The target is a bacterial glyoxalase/bleomycin resistance protein/dioxygenase, possibly a single domain of it: MSARGLVHHIDLTVGDLARSRAFYERVLGFLGYRRSADDDNGSDWDRIGEPFHSIGILKARGDGAARTHDRYSPGLHHLAWTSDSREDVDRLYALLLEIGATILDAPADYPRYGPTYYAVFFADPDGLKLEYVHGATASER

The starting design is a minibinder of 81 residues: MTLMEKLNELIARYDEYIAKVKAGEATPEEEKEADALRKEIEAVLKAIRKEKGGKYDSEYMEKLIGVVARMKEFREGLAAQ

This is the structural model for those sequences.
């Protein structure tokens, strides 16, 4: 299957660069990313593979630096990563507790989304909703 | 009481709910009570981490690992019920 149309990168604006850099280093490192760029305005993490993609963070400017994420305003509602197993979802949960991250929902089954749908929901330092999900395989509708 | 003592008390109560789900005896009300208790445990873990300044502490890490294992055990017991 070709990489045509796959997301190549996502950049997130963050309020406190140092805090968010520490958070994403732990979470993205767990997910298989490696930090590839770093300067006074932001950082990037790359996931080397087929396909390549990356996630970056950029320091908010002006009045934006005082805001937190509001998923019910127009913009990004949440971001989710695919997990290989229920056990790996539980391992990220343990990491989230270790780093003192905000847990929105501990790992649980979501049969309304699918018979094998298992996920943990958490927030980044700005309140952006994040998800790590196993068994959310697309099924033909 | 200390935060660690509070954590141990909450874990002991959570183990009672684990025993109930393993026996197939947990009611929907008890499932909700266990979920509320889980949230309390998470809050106490966060407070302990803050009290220690985010520094490594082997007792804290052992408790954290044990909590995650218990929550998995509870979910598996519910699924089997």

The site on the target combines helical residues (Arg86, Asp90, Tyr93, Ala94 and Leu97 to Ile99), loop residues (Gly100 to Ile103 and Ala106 to Ala108) and Tyr118 on a strand. Every structure and outcome here is a computed estimate, presumably reasonable but never measured.

Each candidate is compared with the parent sequence, meaning the best design so far. The first parent is the starting design, which has no reliable placement on the target. Below, residues belong to the binder unless marked as the target's.

## Candidate 1

What does p.Val44Thr do in helix 2?

Prediction: The modelled interaction gets weaker. Threonine swaps a methyl for a hydroxyl, but neither design docks reliably, so contacts cannot explain the result.

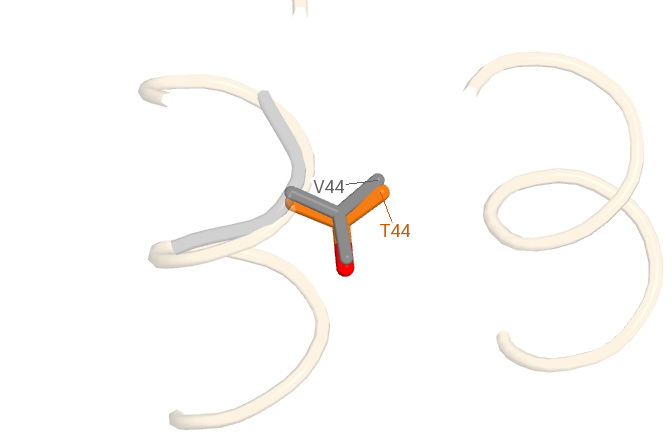
Close-up of p.Val44Thr, with the old side chain gray and the new one orange; target residues, blue elsewhere, are too distant to draw. Only one of the repeated predictions is pictured each time, with dashes for its possible hydrogen bonds; a bond that most other predictions lack is treated as absent in the text.

## Candidate 2

How do p.Leu45Val and p.Arg49Trp fare in helix 2?

Prediction: This is a poorer predicted binder. One hydrophobic side chain shrinks and a positive charge gives way to an aromatic ring, with the placement still uncertain.

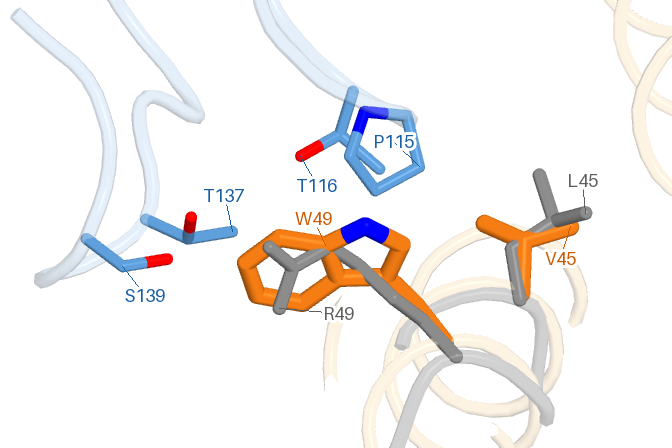
Substitutions p.Arg49Trp and p.Leu45Val near target Pro115, Thr116, Thr137 and Ser139, with the old binder overlaid on the new pose.

## Candidate 3

What follows from p.Met61Lys and p.Val68Phe in helix 3?

Prediction: Modelled binding weakens. The pair adds charge and bulk, but yields no dependable interface to interpret.

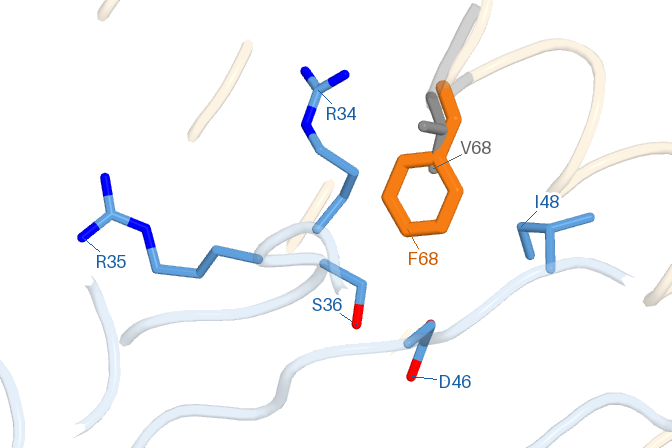
Substitution p.Val68Phe near target Arg34, Arg35, Ser36, Asp46 and Ile48, with the old binder overlaid on the new pose.

## Candidate 4

What does p.Ile65Tyr do in helix 3?

Prediction: The modelled interaction gets stronger, and this becomes the parent sequence. The binder now adopts a defined position, with Tyr65 against target Ala94. Alanine's small side chain may leave room for a broad ring to lie on the target helix.

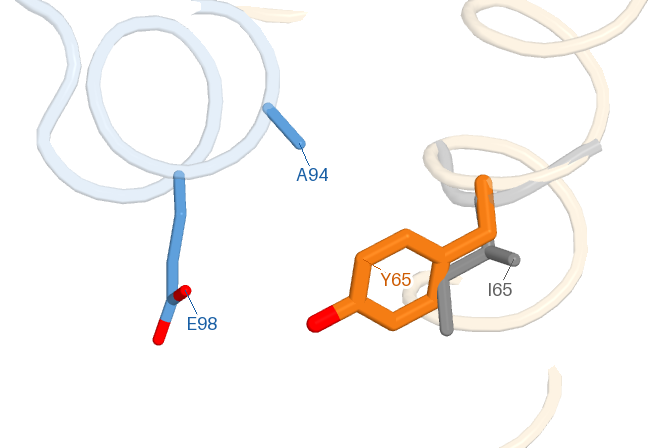
Substitution p.Ile65Tyr beside target Ala94 and Glu98.

## Candidate 5

How do p.Ser58Glu and p.Leu64Met fare in helix 3?

Prediction: The pair gives a better predicted binder, and both are carried forward. Position 58 has no consistent target contact before or after. Met64, like the leucine, rests against target Ala94, Leu97 and Glu98, where its flexibility may improve the fit.

Elsewhere, Lys46 gains a hydrogen bond to target Thr102, Tyr60 gains one to the backbone of target Leu97, and Arg49 meets target Gly100. Glu42 loses contact with target Leu97, and Tyr56 loses its packing and backbone hydrogen bond with target Glu98. Neither substitution can be credited alone.

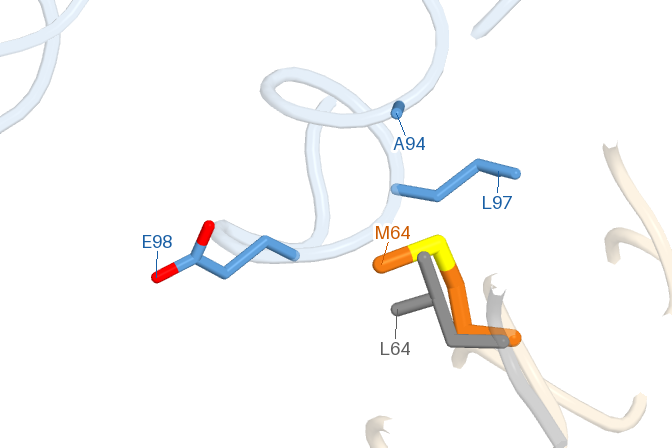
Substitution p.Leu64Met beside target Ala94, Leu97 and Glu98.

## Candidate 6

What happens with p.Arg38Lys and p.Arg49Ile in helix 2?

Prediction: The modelled interaction gets much weaker, and the placement becomes uncertain. In the parent sequence, Arg38 touches target Ala106. Arg49 lies along target Glu98, Ile99 and Gly100, hydrogen bonding to the backbone of the first two. Isoleucine's side chain cannot make those bonds, though either substitution could contribute.

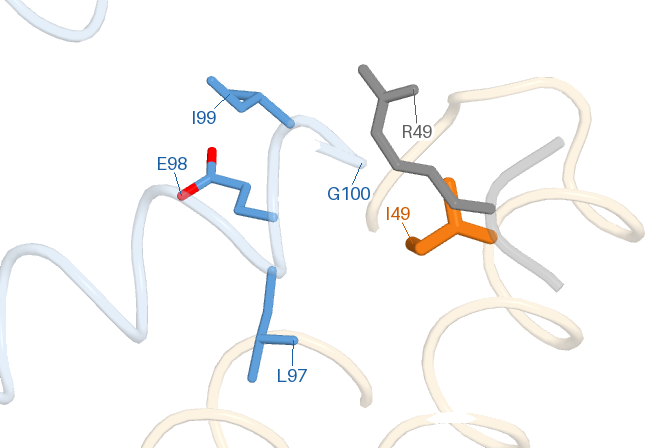
Substitution p.Arg49Ile beside target Leu97 to Gly100.

## Candidate 7

What do p.Leu45Ile and p.Arg49Glu do in helix 2?

Prediction: This is a far poorer predicted binder, with no settled position. Leu45 only grazes target Leu97 in the parent sequence, so the charge reversal is the likelier cause: glutamate cannot donate hydrogen bonds to backbone oxygens and may repel target Glu98.

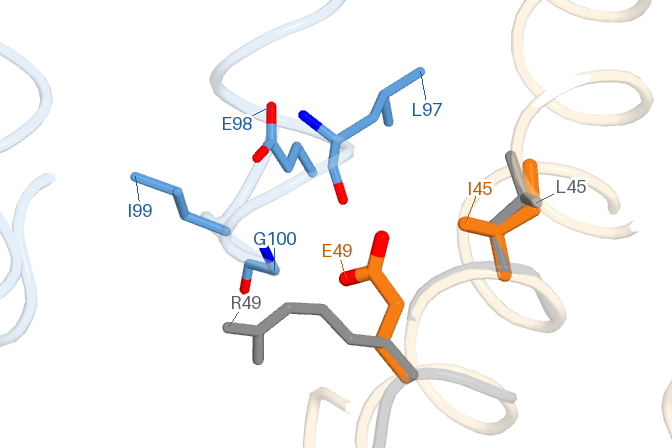
Substitutions p.Arg49Glu and p.Leu45Ile, overlaid on the parent pose beside target Leu97 to Gly100.

## Candidate 8

How do p.Glu42Pro and p.Arg49Ala fare in helix 2?

Prediction: Modelled binding weakens sharply, and reliable docking is lost. The parent's Glu42 hydrogen bonds to target Tyr93 and touches both that residue and target Ile103. Proline cannot replace the bond and may distort the helix, while alanine lacks the reach of Arg49.

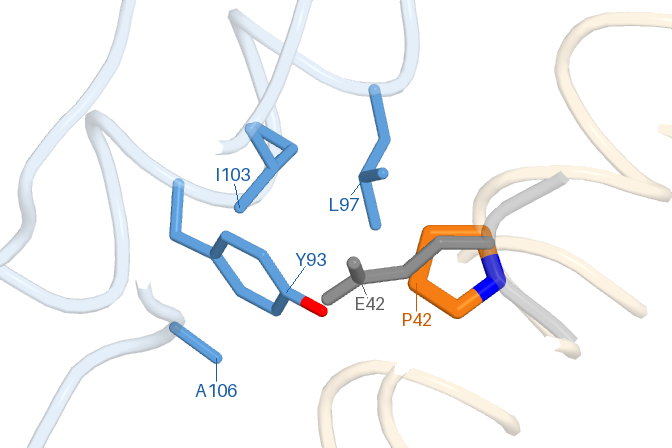
Substitution p.Glu42Pro, overlaid on the parent pose beside target Tyr93, Leu97, Ile103 and Ala106.

## Candidate 9

What does p.Arg49Tyr do alone in helix 2?

Prediction: It makes a much poorer predicted binder that no longer docks reliably. This isolates position 49 and suggests that bulk and a hydroxyl are insufficient. Arginine's long chain and multiple hydrogen bond donors probably suit the exposed backbone oxygens where the target helix ends.

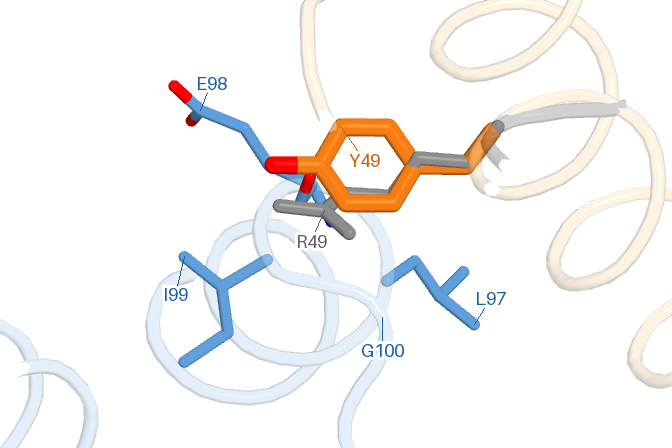
Substitution p.Arg49Tyr, overlaid on the parent pose beside target Leu97 to Gly100.

## Candidate 10

What follows from p.Val68Ala and p.Leu78Ala in helix 3?

Prediction: The modelled interaction gets far weaker, leaving no defined interface. Val68 sits against target Tyr93 and Ala94 in the parent sequence, and alanine may leave a gap. Leu78 has no lasting target contact but could support the binder's fold.

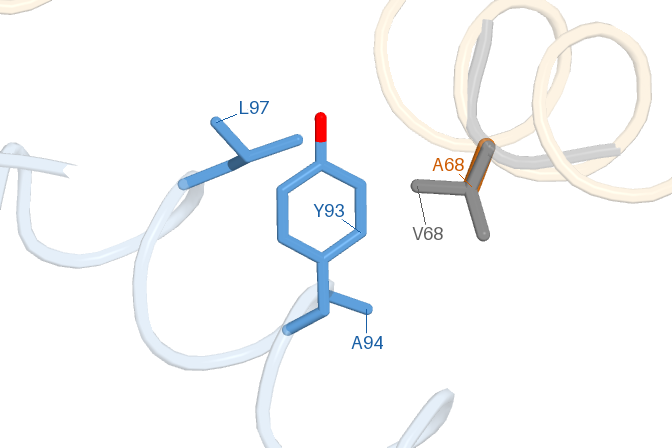
Substitution p.Val68Ala, overlaid on the parent pose beside target Tyr93, Ala94 and Leu97.

## Candidate 11

How do p.Met61Glu and p.Val68Leu fare in helix 3?

Prediction: A much poorer predicted binder results, its placement unresolved. The parent's Met61 leans on target Glu98, so glutamate would bring like charges together. Leucine may also crowd the space valine fills at target Tyr93 and Ala94.

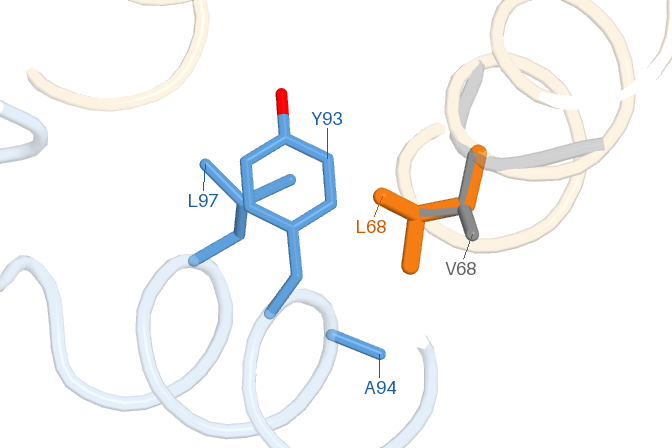
Substitution p.Val68Leu, overlaid on the parent pose beside target Tyr93, Ala94 and Leu97.

## Candidate 12

What does p.Lys46Leu do in helix 2?

Prediction: Modelled binding becomes much weaker, with no dependable pose. Leucine cannot reproduce the hydrogen bond from Lys46 to target Thr102, which suggests that this polar link to the loop helps position the binder.

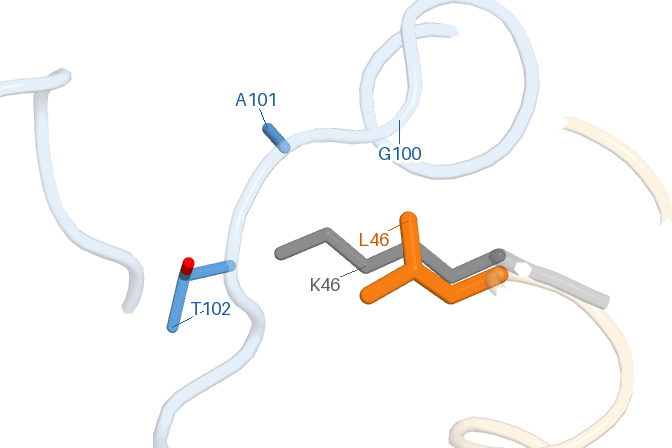
Substitution p.Lys46Leu beside target Gly100, Ala101 and Thr102.

## Candidate 13

What happens with p.Lys46Thr in helix 2 and p.Met64His in helix 3?

Prediction: The candidate is a far poorer predicted binder and cannot be placed reliably. Threonine is probably too short to reach target Thr102. Histidine is stiffer and more polar than methionine, and may sit badly on target Ala94, Leu97 and Glu98.

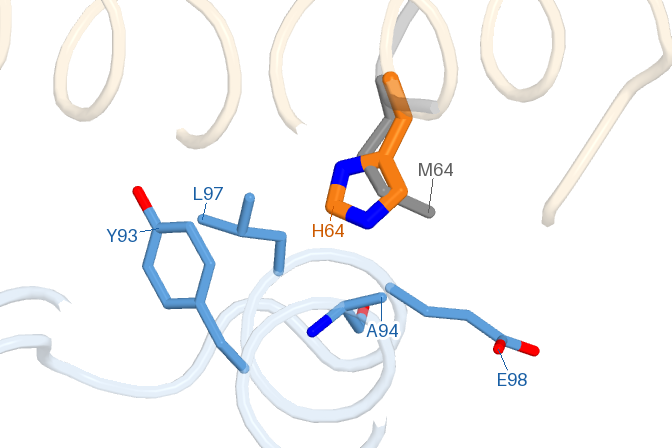
Substitution p.Met64His, overlaid on the parent pose beside target Tyr93, Ala94, Leu97 and Glu98.

## Candidate 14

What do p.Met61Tyr and p.Arg75Trp do in helix 3?

Prediction: The modelled interaction weakens greatly, and docking becomes uncertain. The parent's Arg75 forms a salt bridge with target Asp90, touches target Pro107 and hydrogen bonds to target Tyr118. Uncharged tryptophan cannot keep the bridge, and Tyr61 may also disturb packing at target Glu98.

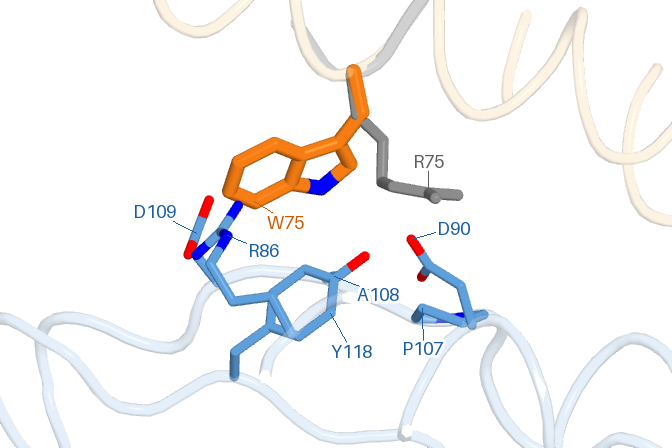
Substitution p.Arg75Trp, overlaid on the parent pose near target Arg86, Asp90, Pro107 and Tyr118.

## Candidate 15

How do p.Met64Thr and p.Val68Trp fare in helix 3?

Prediction: They give a much poorer predicted binder with no clear position. Threonine may fall short of methionine's contacts with target Ala94, Leu97 and Glu98, while tryptophan may be too large beside target Tyr93. Their effects cannot be separated.

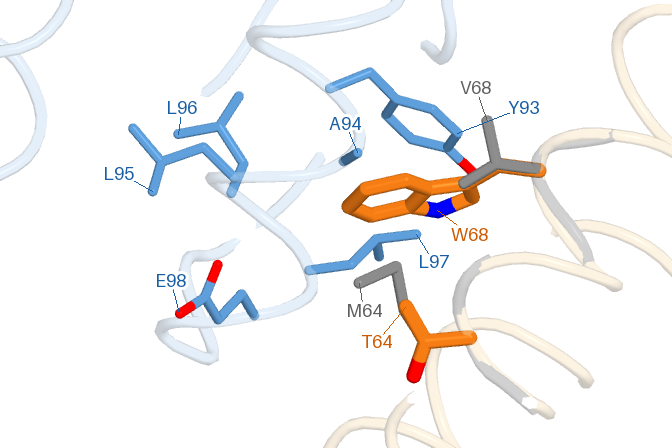
Substitutions p.Val68Trp and p.Met64Thr, overlaid on the parent pose beside target Tyr93 to Glu98.

## Candidate 16

What follows from p.Leu45Pro and p.Arg49Asn in helix 2?

Prediction: Modelled binding is far weaker, and the interface is no longer defined. Asparagine can donate hydrogen bonds but probably cannot reach the backbone of target Glu98 and Ile99. Although Leu45 makes little target contact, proline could kink its helix.

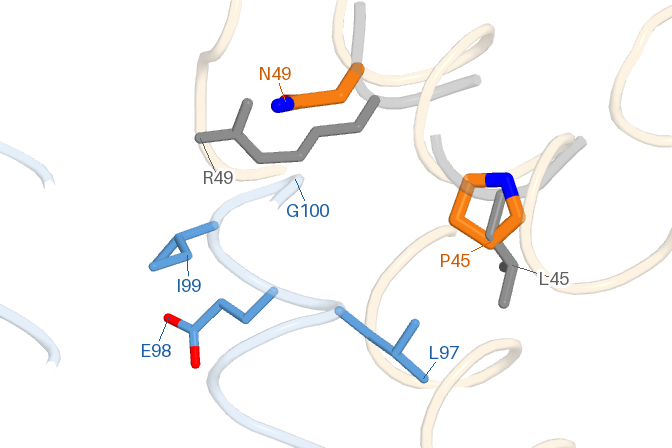
Substitutions p.Arg49Asn and p.Leu45Pro, overlaid on the parent pose beside target Leu97 to Gly100.

## Candidate 17

What happens with p.Tyr65Ala and p.Arg75Met in helix 3?

Prediction: This is a much poorer predicted binder, without a trustworthy placement. Alanine removes the ring that covers target Ala94, and methionine cannot keep arginine's polar links to target Asp90 and Tyr118. Either loss could matter.

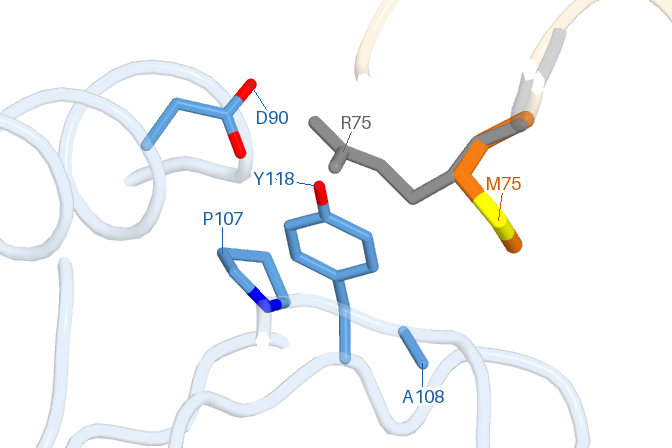
Substitution p.Arg75Met, overlaid on the parent pose beside target Asp90, Pro107, Ala108 and Tyr118.

## Candidate 18

How do p.Tyr56Pro in a loop and p.Met71Phe in helix 3 fare?

Prediction: The modelled interaction gets much stronger, and both substitutions enter the parent sequence. Phe71 keeps methionine's contact with target Tyr93, perhaps fitting better ring against ring. Pro56 just brushes target Glu98, whereas Tyr56 has no persistent contact, and proline may stiffen the loop. The contacts change little and do not reveal which substitution drives the gain.

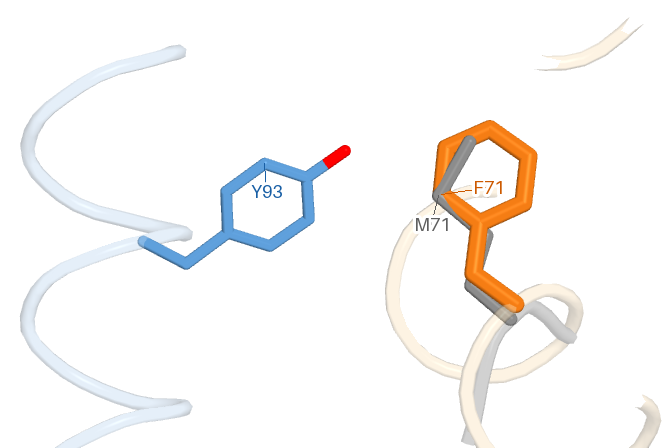
Substitution p.Met71Phe beside target Tyr93.

## Candidate 19

What does p.Glu42Leu do in helix 2?

Prediction: It produces a far poorer predicted binder whose position is uncertain. The parent's Glu42 hydrogen bonds to target Tyr93 and rests on target Ile103. Leucine offers only nonpolar contact, so the bond to the tyrosine probably matters.

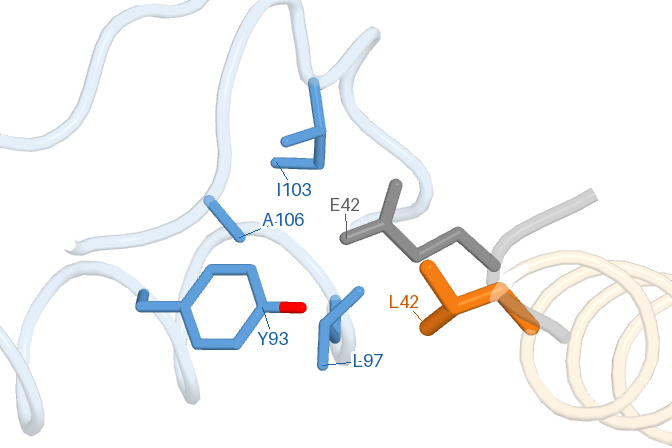
Substitution p.Glu42Leu beside target Tyr93, Leu97, Ile103 and Ala106.

## The resulting design

Candidate 18 is the best overall, a far better predicted binder than the start, with a confidently modelled interface. It carries p.Tyr56Pro, p.Ser58Glu, p.Leu64Met, p.Ile65Tyr and p.Met71Phe.

Its sequence is: MTLMEKLNELIARYDEYIAKVKAGEATPEEEKEADALRKEIEAVLKAIRKEKGGKPDEEYMEKMYGVVARFKEFREGLAAQ

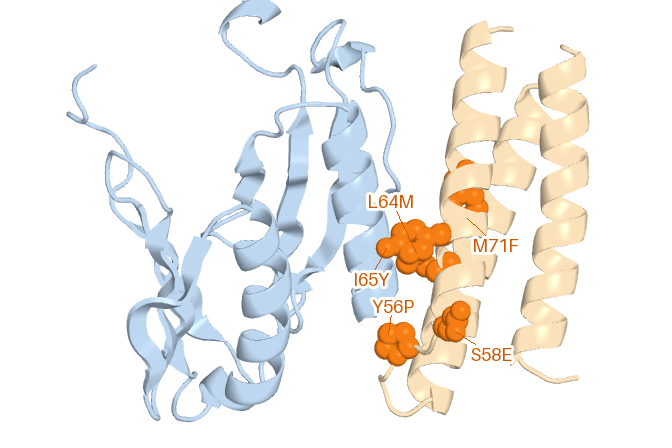
The final complex, with the target pale blue, the binder pale orange and side chains that differ from the start as orange spheres.

## What this target wants

The predictions favor a largely hydrophobic face of helix 3 against target Tyr93, Ala94, Leu97 and Glu98. It has flexible methionines at 61 and 64, a compact valine at 68, and aromatic rings at 65 and 71. Among these, only the benefit of Tyr65 is shown in isolation.

Around that face, they favor polar side chains with enough reach: Glu42 to target Tyr93, Lys46 to target Thr102, and Arg49 to the backbone of target Glu98 and Ile99. Single substitutions support all three. Arg75 links to target Asp90, Pro107 and Tyr118 despite the nearby positive charge of target Arg86, though its importance is inferred from paired substitutions. Arg38 adds packing at target Ala106, and Tyr60 a hydrogen bond to the backbone of target Leu97.

The predictions argue against trading the polar links at 42, 46 and 49 for hydrophobic bulk. More tentatively, they disfavor removing the charge at 75, resizing Val68, putting polar side chains at 61 or 64, and placing proline within helix 2.